Reading a nanobody interface on a DksA C4-type domain-containing protein

The surface this nanobody covers is mostly helical, with a few hydrophobic side chains set among many charged and polar ones. It belongs to a DksA C4-type domain-containing protein from Pseudomonadota. All structures and outcomes here are computer predictions, and none is measured in a laboratory.

Target sequence: MTVREHEIRERQFEFDEKRRKLRDLNDLRQHIEASLDRIASGPAGSYGDNRPVEERRETLRKSLDDIDRQISETEIAMEAARSFLEESENVRDGYDRVPVAVGKGRGRGQVEHIRIVRAQRG

Starting nanobody: QVQLQESGGGLVQAGGSLRLSCAASGSISSNDVVGWYRQAPGKQREFVAISFSRVTTYAGSVKGRFTISRDNAKNTVYLQMNSLEPEDTAVYYCNVDKPEDEYWGQGTQVTVSA

The predicted pose of the binder on its target:
């Protein structure tokens, strides 16, 4: 296995791990939201003293704060892992990625974003 | 229909460690949300740790000191508690949240002396 093939395998693994973590975090978030809905489905005060209900809601909301932080961090890490994987795959395939600012300020509505231009290599 | 039994609580000096166990009478799957909560005298119950699949989340006050784990083959959830502080003194409750209902243990007392 070449050094580049090993690099691609490692970057693929890292991307897959982040994607799996993000899926699990989103599923956990759905579980917590369902629990909050189950707790809140009774009207406030429908259980007499509602202090235990509000305490349960509050502790679940605090878990959502940490879960949401982890989701955001994992999304960023996953996009970085995707970019690293794509970079290694492009080098393996003989492409260089060259960002090209495309004609902004032209008179027609062809204002364009930055475009990636491939440089074919032998 | 799941019954939960906590164990491993007790008296420990500050800086010490305890491992709590929660044995479930039914199966615990990776699809179940399992967790630990605690309640100190005169305070509201607070979230400590949750485990779901491969992800865990912790209250800020226990991060780096407490670790939740599970052994699904034994239907058991653990809380490893290190670097205990007097402020960790509470009754600790195990929780299993399944799609149809949630289940709670009766709690185990943890007391951390200065």
């Amino acid at each position: 296995m070449t050094v580049r093939e090993h690099e691609i395998r490692e970057r693929q693994f890292e991307f897959d791990e982040k994607r799996r973590k993000l899926r699990d975090l989103n599923d956990l978030r759905q579980h917590i939201e369902a629990s909050l809905d189950r707790i809140a489905s009774g009207p406030a005060g429908s259980y007499g003293d509602n202090r235990p209900v509000e305490e349960r809601r509050e502790t679940l909301r605090k878990s959502l704060d940490d879960i949401d932080r982890q989701i955001s961090e994992t999304e960023i890490a996953m996009e970085a892992a995707r970019s690293f994987l794509e970079e290694s795959e492009n080098v393996r395939d003989g492409y260089d990625r060259v960002p090209v600012a495309v004609g902004k300020g032209r008179g027609r509505g062809q204002v364009e974003h930055i475009r990636i231009v491939r440089a074919q290599r032998g | 229909q799941v019954q939960l039994q906590e164990s491993g609580g007790g008296l420990v000096q500050a800086g010490g460690s305890l491992r709590l166990s929660c044995a479930a009478s039914g199966s615990i799957s990776s699809n179940d949300v399992v967790g630990w909560y605690r309640q100190a005298p005169g305070k509201q119950r607070e979230f400590v740790a949750i485990s779901f699949s491969r992800v865990t989340t912790y209250a800020g006050s226990v991060k780096g000191r407490f670790t939740i784990s599970r052994d699904n083959a034994k239907n058991t959830v653990y809380l490893q508690m290190n670097s205990l502080e007097p402020e960790d003194t509470a009754v600790y409750y195990c929780n299993v949240d399944k799609p149809e209902d949630e289940y709670w243990g009766q709690g185990t007392q943890v007391t951390v002396s200065a």

Residues are numbered sequentially along each chain, without an antibody numbering scheme. Every mutation is in the nanobody, and each mutant is built on and compared with the best design so far, initially the starting sequence.

1. What does Val33Thr + Ile50Val do, given that Val33 in CDR1 rests on target Leu28 and His31, while Ile50 in CDR2 only grazes target Leu28, Ile32 and Ser63? It brings a large predicted loss, and the starting design stays. No reliable binding pose emerges, so new contacts cannot be read. Adding a hydroxyl and removing a carbon may both weaken the hydrophobic cover over target Leu28, but this pair cannot separate the effects.

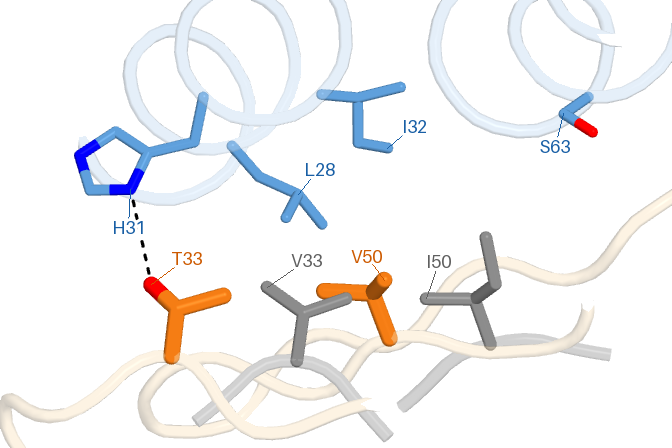
Val33Thr + Ile50Val near target Leu28, His31, Ile32 and Ser63, with old side chains in gray, new ones in orange and target residues in blue. Throughout, dashed lines are the polar contacts of just the one model drawn; the text goes by what most predictions agree on, which may be fewer bonds.

2. Ser53 in CDR2 lies against target Asp24 and hydrogen-bonds to it, so how does Ser53Leu fare? The prediction is essentially unchanged, and the mutation is not kept. Leucine still lies against target Asp24 but has no hydroxyl to offer. That hydrogen bond seems dispensable, perhaps because water can satisfy the aspartate equally well.

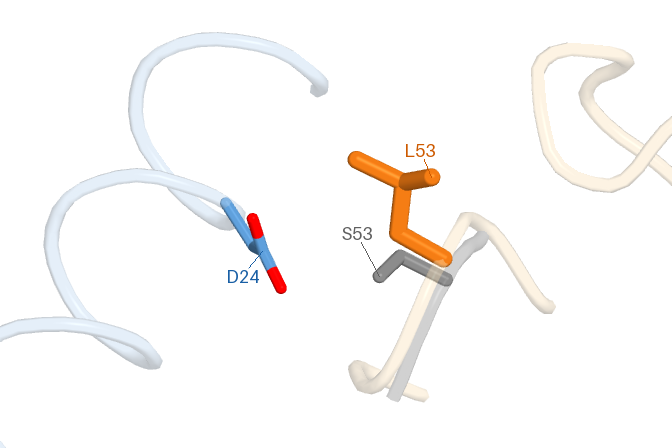
Ser53Leu beside target Asp24.

3. What happens with Ile50Val alone, which shortens the side chain that brushes target Leu28, Ile32 and Ser63? The result is a predicted loss, so Ile50 stays. Valine packs against target Leu28 and Ile32, but the nanobody shifts, and its framework gives up contacts with target Thr59 and Glu55 for others with Ile39 and Arg56. Isoleucine may act as a spacer that sets the pose. The heavier loss in the first mutant suggests that Val33Thr adds harm of its own.

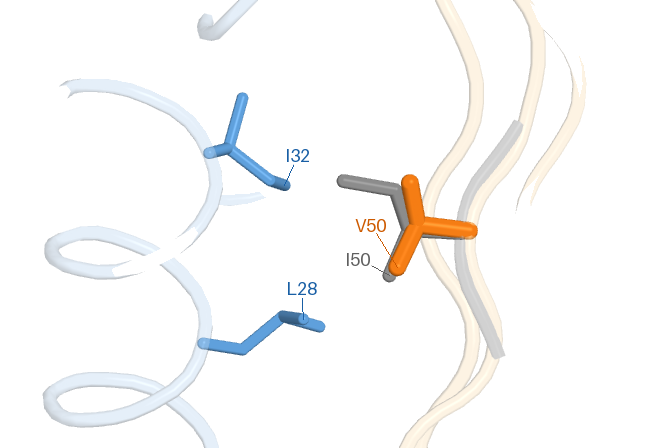
Ile50Val near target Leu28 and Ile32, with the old nanobody laid onto the new pose.

4. Pro99 in CDR3 makes only glancing contact with target Arg38; what follows from Pro99Lys? A predicted gain follows, and this becomes the best design so far. Lys99 packs against target His31 and forms backbone hydrogen bonds with His31 and Arg38, while nanobody Asp97 also gains a hydrogen bond to that histidine. Proline restricts the backbone and lacks an amide hydrogen, so replacing it probably lets the loop settle against the helix. Nothing here points to a role for the lysine's charge.

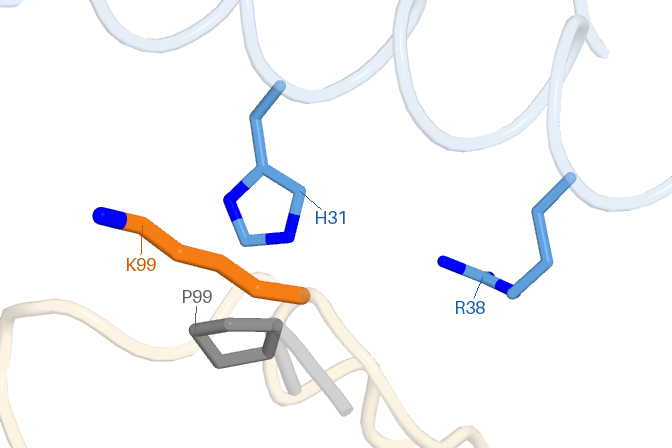
Pro99Lys with target His31 and Arg38.

5. How does Asn31Phe + Asp97Gly turn out, when Asn31 in CDR1 just reaches target His31, and Asp97 in CDR3 hydrogen-bonds to target His31 and Ser35 and forms a salt bridge with Arg38? The predicted loss is large, and neither mutation is kept. Neither new residue holds a stable contact, the pose moves, and nanobody Lys99 comes away from target His31. Glycine may loosen CDR3, or phenylalanine may disturb CDR1; the blame cannot be assigned.

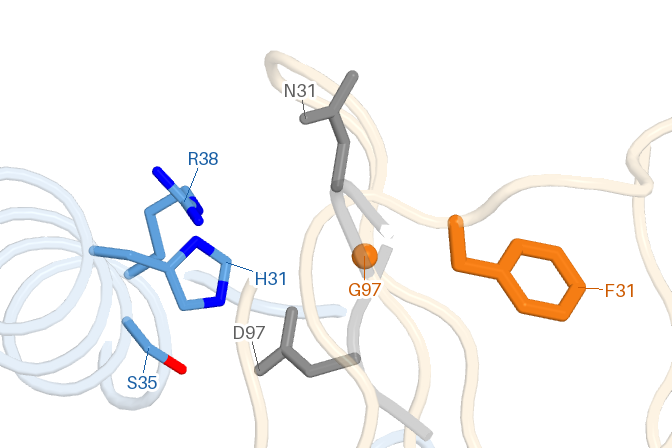
Asn31Phe + Asp97Gly near target His31, Ser35 and Arg38.

6. Val55 in CDR2 sits against target Asp24 and Leu25, so what is the effect of Val55Ala? It gives a predicted loss, and valine remains. Alanine touches both residues and target Leu28 as well, so the local contacts do not readily explain the result. A lone methyl group may bury less hydrophobic surface than valine does. Farther away, nanobody Thr57 stops packing against target Asp66.

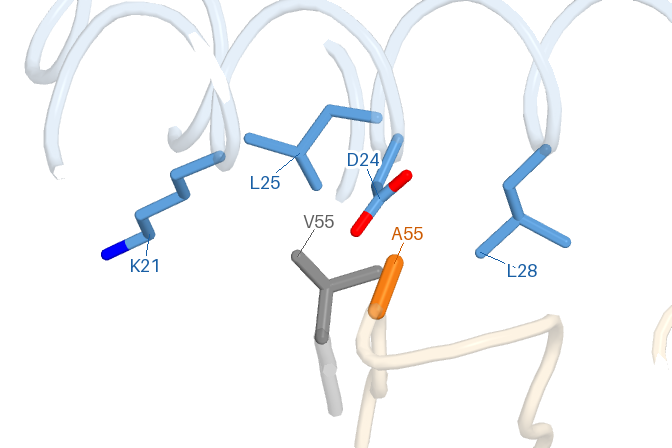
Val55Ala among target Lys21, Asp24, Leu25 and Leu28.

7. What does Asp97Tyr do at the position that bonds to target His31, Ser35 and Arg38? The prediction holds about level, and Asp97 is retained. Tyrosine packs against target Ser35 without the former polar bonds, and nanobody Lys99 loses its hold on target His31. Meanwhile nanobody Gln1 and Asp101 reach target Tyr47, and Phe52 regains target His31. These contacts may compensate, which suggests that the salt bridge at position 97 is replaceable.

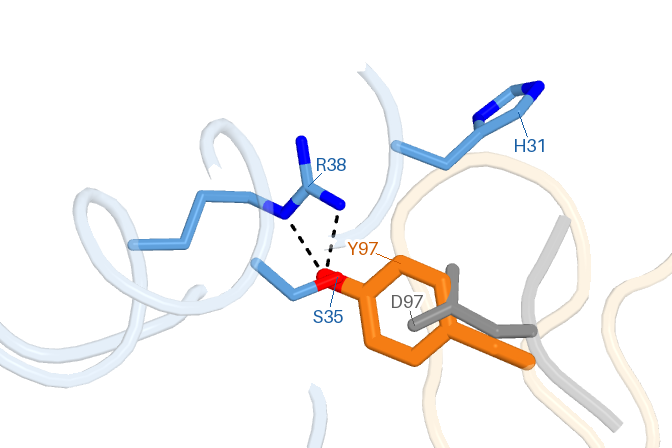
Asp97Tyr near target His31, Ser35 and Arg38.

8. Thr57 in CDR2 hydrogen-bonds to target Asp66 and packs against Asp66 and Ile67, while Asp97 has its polar links to target His31, Ser35 and Arg38; what comes of Thr57Asp + Asp97Val? A large predicted loss rules the pair out, and the model finds no dependable pose. Placing a carboxylate next to target Asp66 is a plausible cause, since like charges repel. Position 97 accepts tyrosine, but valine is not tested there alone and may also contribute.

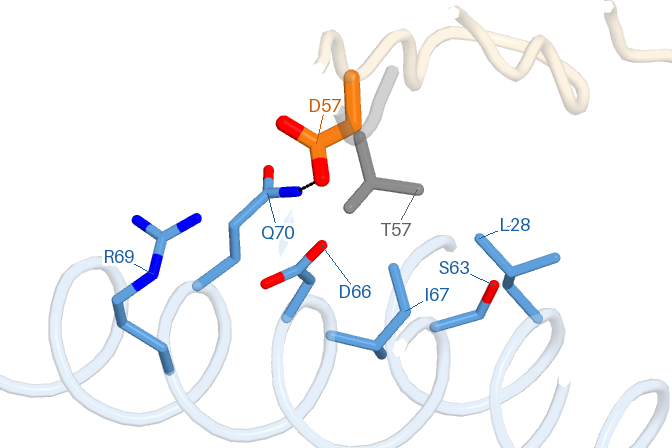
Thr57Asp near target Leu28, Ser63, Asp66, Ile67, Arg69 and Gln70.

9. Glu102 in CDR3 forms salt bridges with target Arg38 and Arg56, so how does Glu102Asp, with the same charge on a shorter side chain, compare? It yields a predicted gain and is carried forward alongside Lys99. Aspartate keeps the bridge to target Arg38, lets go of Arg56 and adds a hydrogen bond to Ser46 in the target's loop. Nanobody Arg54 also gains a salt bridge with target Asp24. The shorter reach probably suits the space between target Arg38 and Ser46.

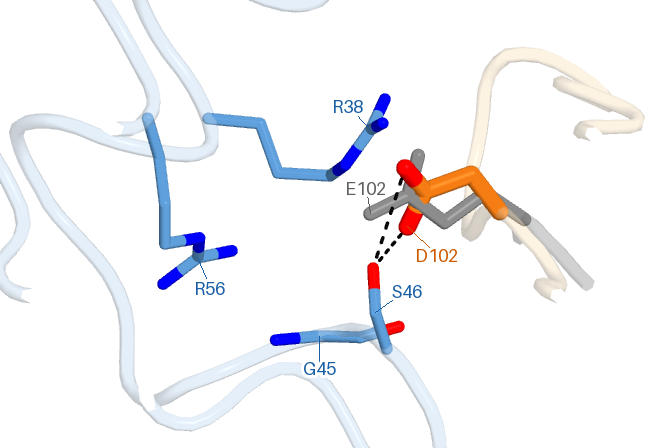
Glu102Asp with target Arg38, Gly45, Ser46 and Arg56.

10. Does Tyr103His matter, given that Tyr103 in CDR3 has no lasting contact with the target? It makes no appreciable difference to the prediction, and tyrosine stays. Histidine only skims target Ser46. In this design, either ring seems too peripheral to contribute much.

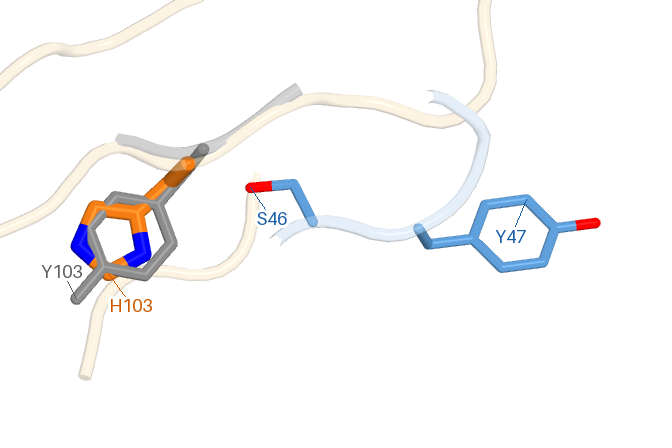
Tyr103His near target Ser46 and Tyr47.

11. How does Ser53Lys + Asp101Gly fare, with Ser53 hydrogen-bonded to target Asp24 and Asp101 in CDR3 resting on target Gly45? The pair produces a predicted loss and is dropped. Lys53 packs against target Asp24 and forms a salt bridge with Asp27, but Gly101 merely brushes target Arg38, and nanobody Asp97 and Lys99 lose hydrogen bonds to target His31. A more flexible CDR3 could account for this, although the pair alone cannot establish it.

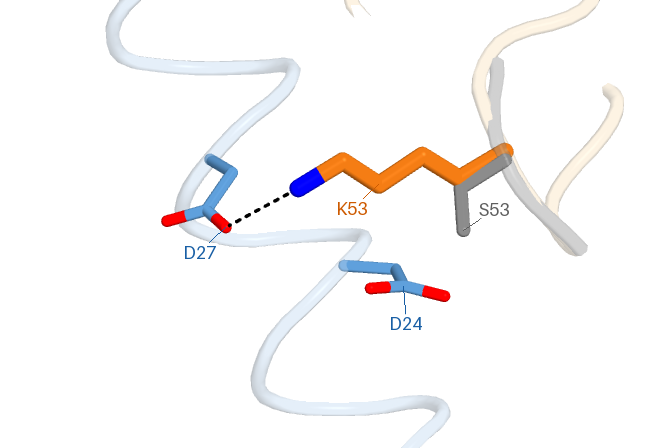
Ser53Lys beside target Asp24 and Asp27.

12. In CDR3, Glu100 is at the edge of contact with target Arg38 and Asp101 lies on target Gly45; what is the result of Glu100Ile + Asp101Leu? This is a predicted gain, and both mutations join the best design so far. Ile100 only grazes target Arg38 and Gly45, whereas Leu101 packs against target Gly45 and Tyr47. Nanobody Asp102 and Trp104 now make backbone-to-backbone hydrogen bonds with that tyrosine. Hydrophobic contact with its ring may help align the two loops, though neither mutation is tested separately.

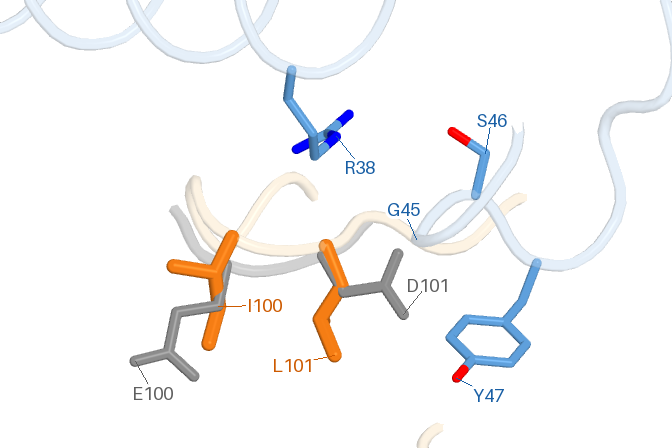
Glu100Ile + Asp101Leu with target Arg38, Gly45, Ser46 and Tyr47.

13. What happens when Thr57Trp replaces the threonine that hydrogen-bonds to target Asp66 and lies against Asp66 and Ile67? The model returns a large predicted loss, so Thr57 stays. Tryptophan preserves those contacts and even reaches target Leu28. However, nanobody Ile50 loses that leucine, and framework Phe47 separates from target Lys62 and Ser63. The bulky ring probably wedges its neighbors away from the helices, costing more than it adds.

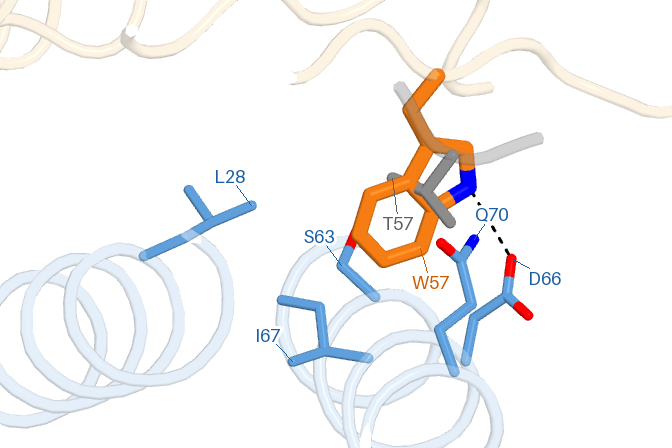
Thr57Trp among target Leu28, Ser63, Asp66, Ile67 and Gln70.

14. Lys99 now contacts target His31, Ala34 and Arg38, and Asp102 links target Arg38 to Gly45, Ser46 and Tyr47; how does Lys99Pro + Asp102Glu, which restores two starting residues, compare? It causes a large predicted loss and is set aside. Proline only brushes target Arg38, while glutamate pairs with target Arg56 and abandons the loop. Ile100 and Leu101 thus appear unable to sustain the CDR3 arrangement by themselves, consistent with the separate predicted gains from Pro99Lys and Glu102Asp.

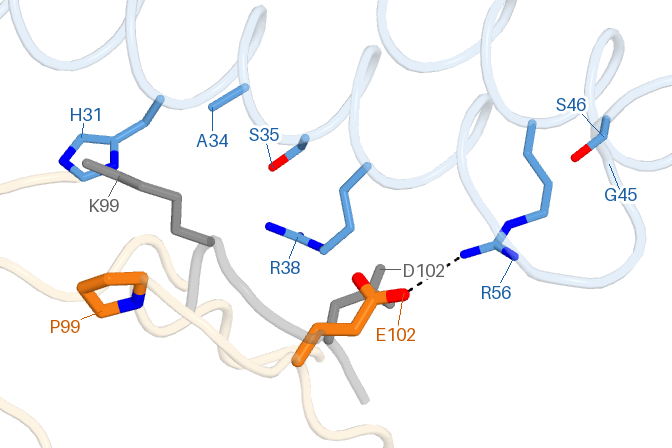
Lys99Pro + Asp102Glu near target His31, Ala34, Ser35, Arg38, Gly45, Ser46 and Arg56.

15. What does Phe52Tyr + Ser53Phe do in CDR2, where Phe52 covers target Asp24, Asp27 and Leu28, and Ser53 hydrogen-bonds to target Asp24? The prediction barely moves, and neither mutation is adopted. Tyr52 still packs against target Asp27 and Leu28, while Phe53 makes only light contact with target Asp24. Keeping an aromatic ring over the leucine may be what counts here.

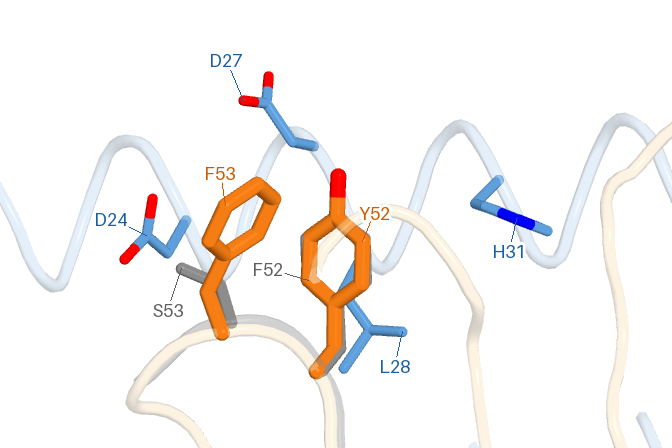
Phe52Tyr + Ser53Phe near target Asp24, Asp27, Leu28 and His31.

16. How does Ser53Lys fare by itself, in place of the serine bonded to target Asp24? There is no clear predicted gain or loss, so serine remains. Lysine again packs against target Asp24 and bridges to Asp27, perhaps too exposed to water for the pairing to add much. This points to Asp101Gly as the likelier source of the loss in mutant 11, although CDR3 has changed since then.

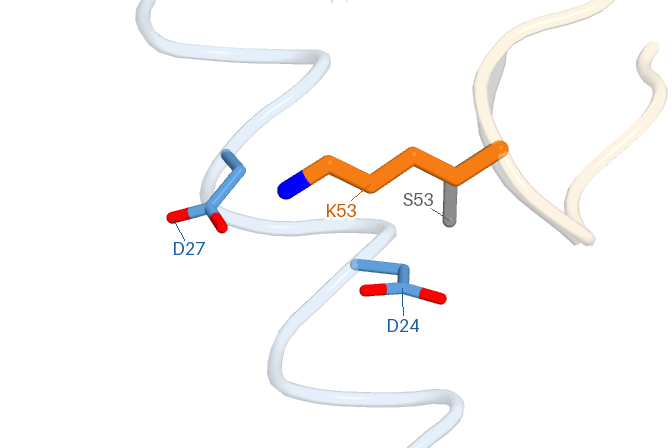
Ser53Lys with target Asp24 and Asp27.

17. Arg54 in CDR2 sits near the like charge of target Arg20, and Asp102 engages target Arg38, Gly45, Ser46 and Tyr47; what comes of Arg54Ser + Asp102Gly? The outcome is a large predicted loss, and the pair is not kept. Ser54 removes the like-charge pairing and hydrogen-bonds to target Asp24, but Gly102 holds no stable contact. Nanobody Lys99, Leu101 and Tyr103 also lose packing against target Ala34, Gly45 and Tyr47, respectively. Removing the aspartate probably unseats CDR3, though a contribution from Arg54Ser cannot be excluded.

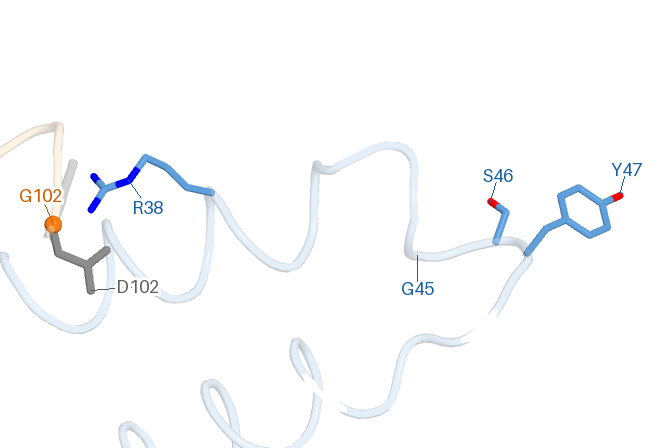
Asp102Gly near target Arg38, Gly45, Ser46 and Tyr47.

The best design overall is mutant 12, which carries Pro99Lys + Glu100Ile + Asp101Leu + Glu102Asp, all in CDR3. It shows a large predicted gain over the starting nanobody, and its interface is modelled with confidence.

Final nanobody: QVQLQESGGGLVQAGGSLRLSCAASGSISSNDVVGWYRQAPGKQREFVAISFSRVTTYAGSVKGRFTISRDNAKNTVYLQMNSLEPEDTAVYYCNVDKKILDYWGQGTQVTVSA

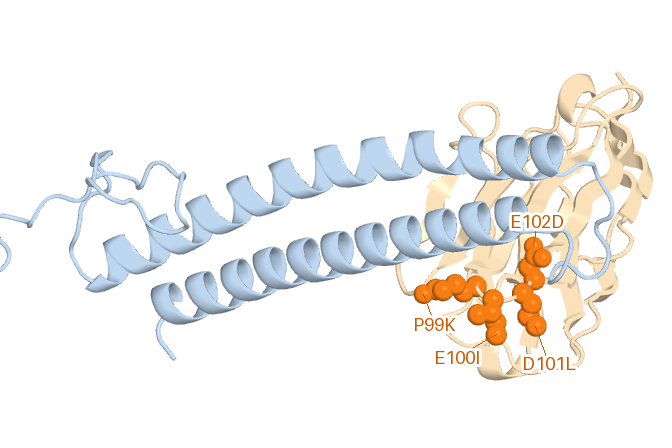
The whole final complex, with the target in pale blue, the nanobody in pale orange and side chains that differ from the start as orange spheres.

On the target's helices, the predictions favor preserving the hydrophobic cover over Leu25 and Leu28: nanobody Val33, Ile50, Val55 and an aromatic ring at 52. They favor compact, uncharged Thr57 against target Asp66 and Ile67, with nanobody Phe47 left seated on target Lys62 and Ser63. Nanobody position 53 tolerates varied side chains, and 97 accepts tyrosine as well as aspartate.

The predicted gains come from fitting CDR3 between target His31, Arg38 and the loop around Tyr47. Here the predictions favor lysine over proline at 99, apparently for its backbone, the hydrophobic pair Ile100 and Leu101, and the short carboxylate of Asp102 joining target Arg38 and Ser46. They argue against shrinking nanobody positions 50 or 55 and against bulk at 57. Less certainly, because these mutations come only in pairs, they also disfavor a polar residue at 33, negative charge at 57, and glycine at 97, 101 or 102.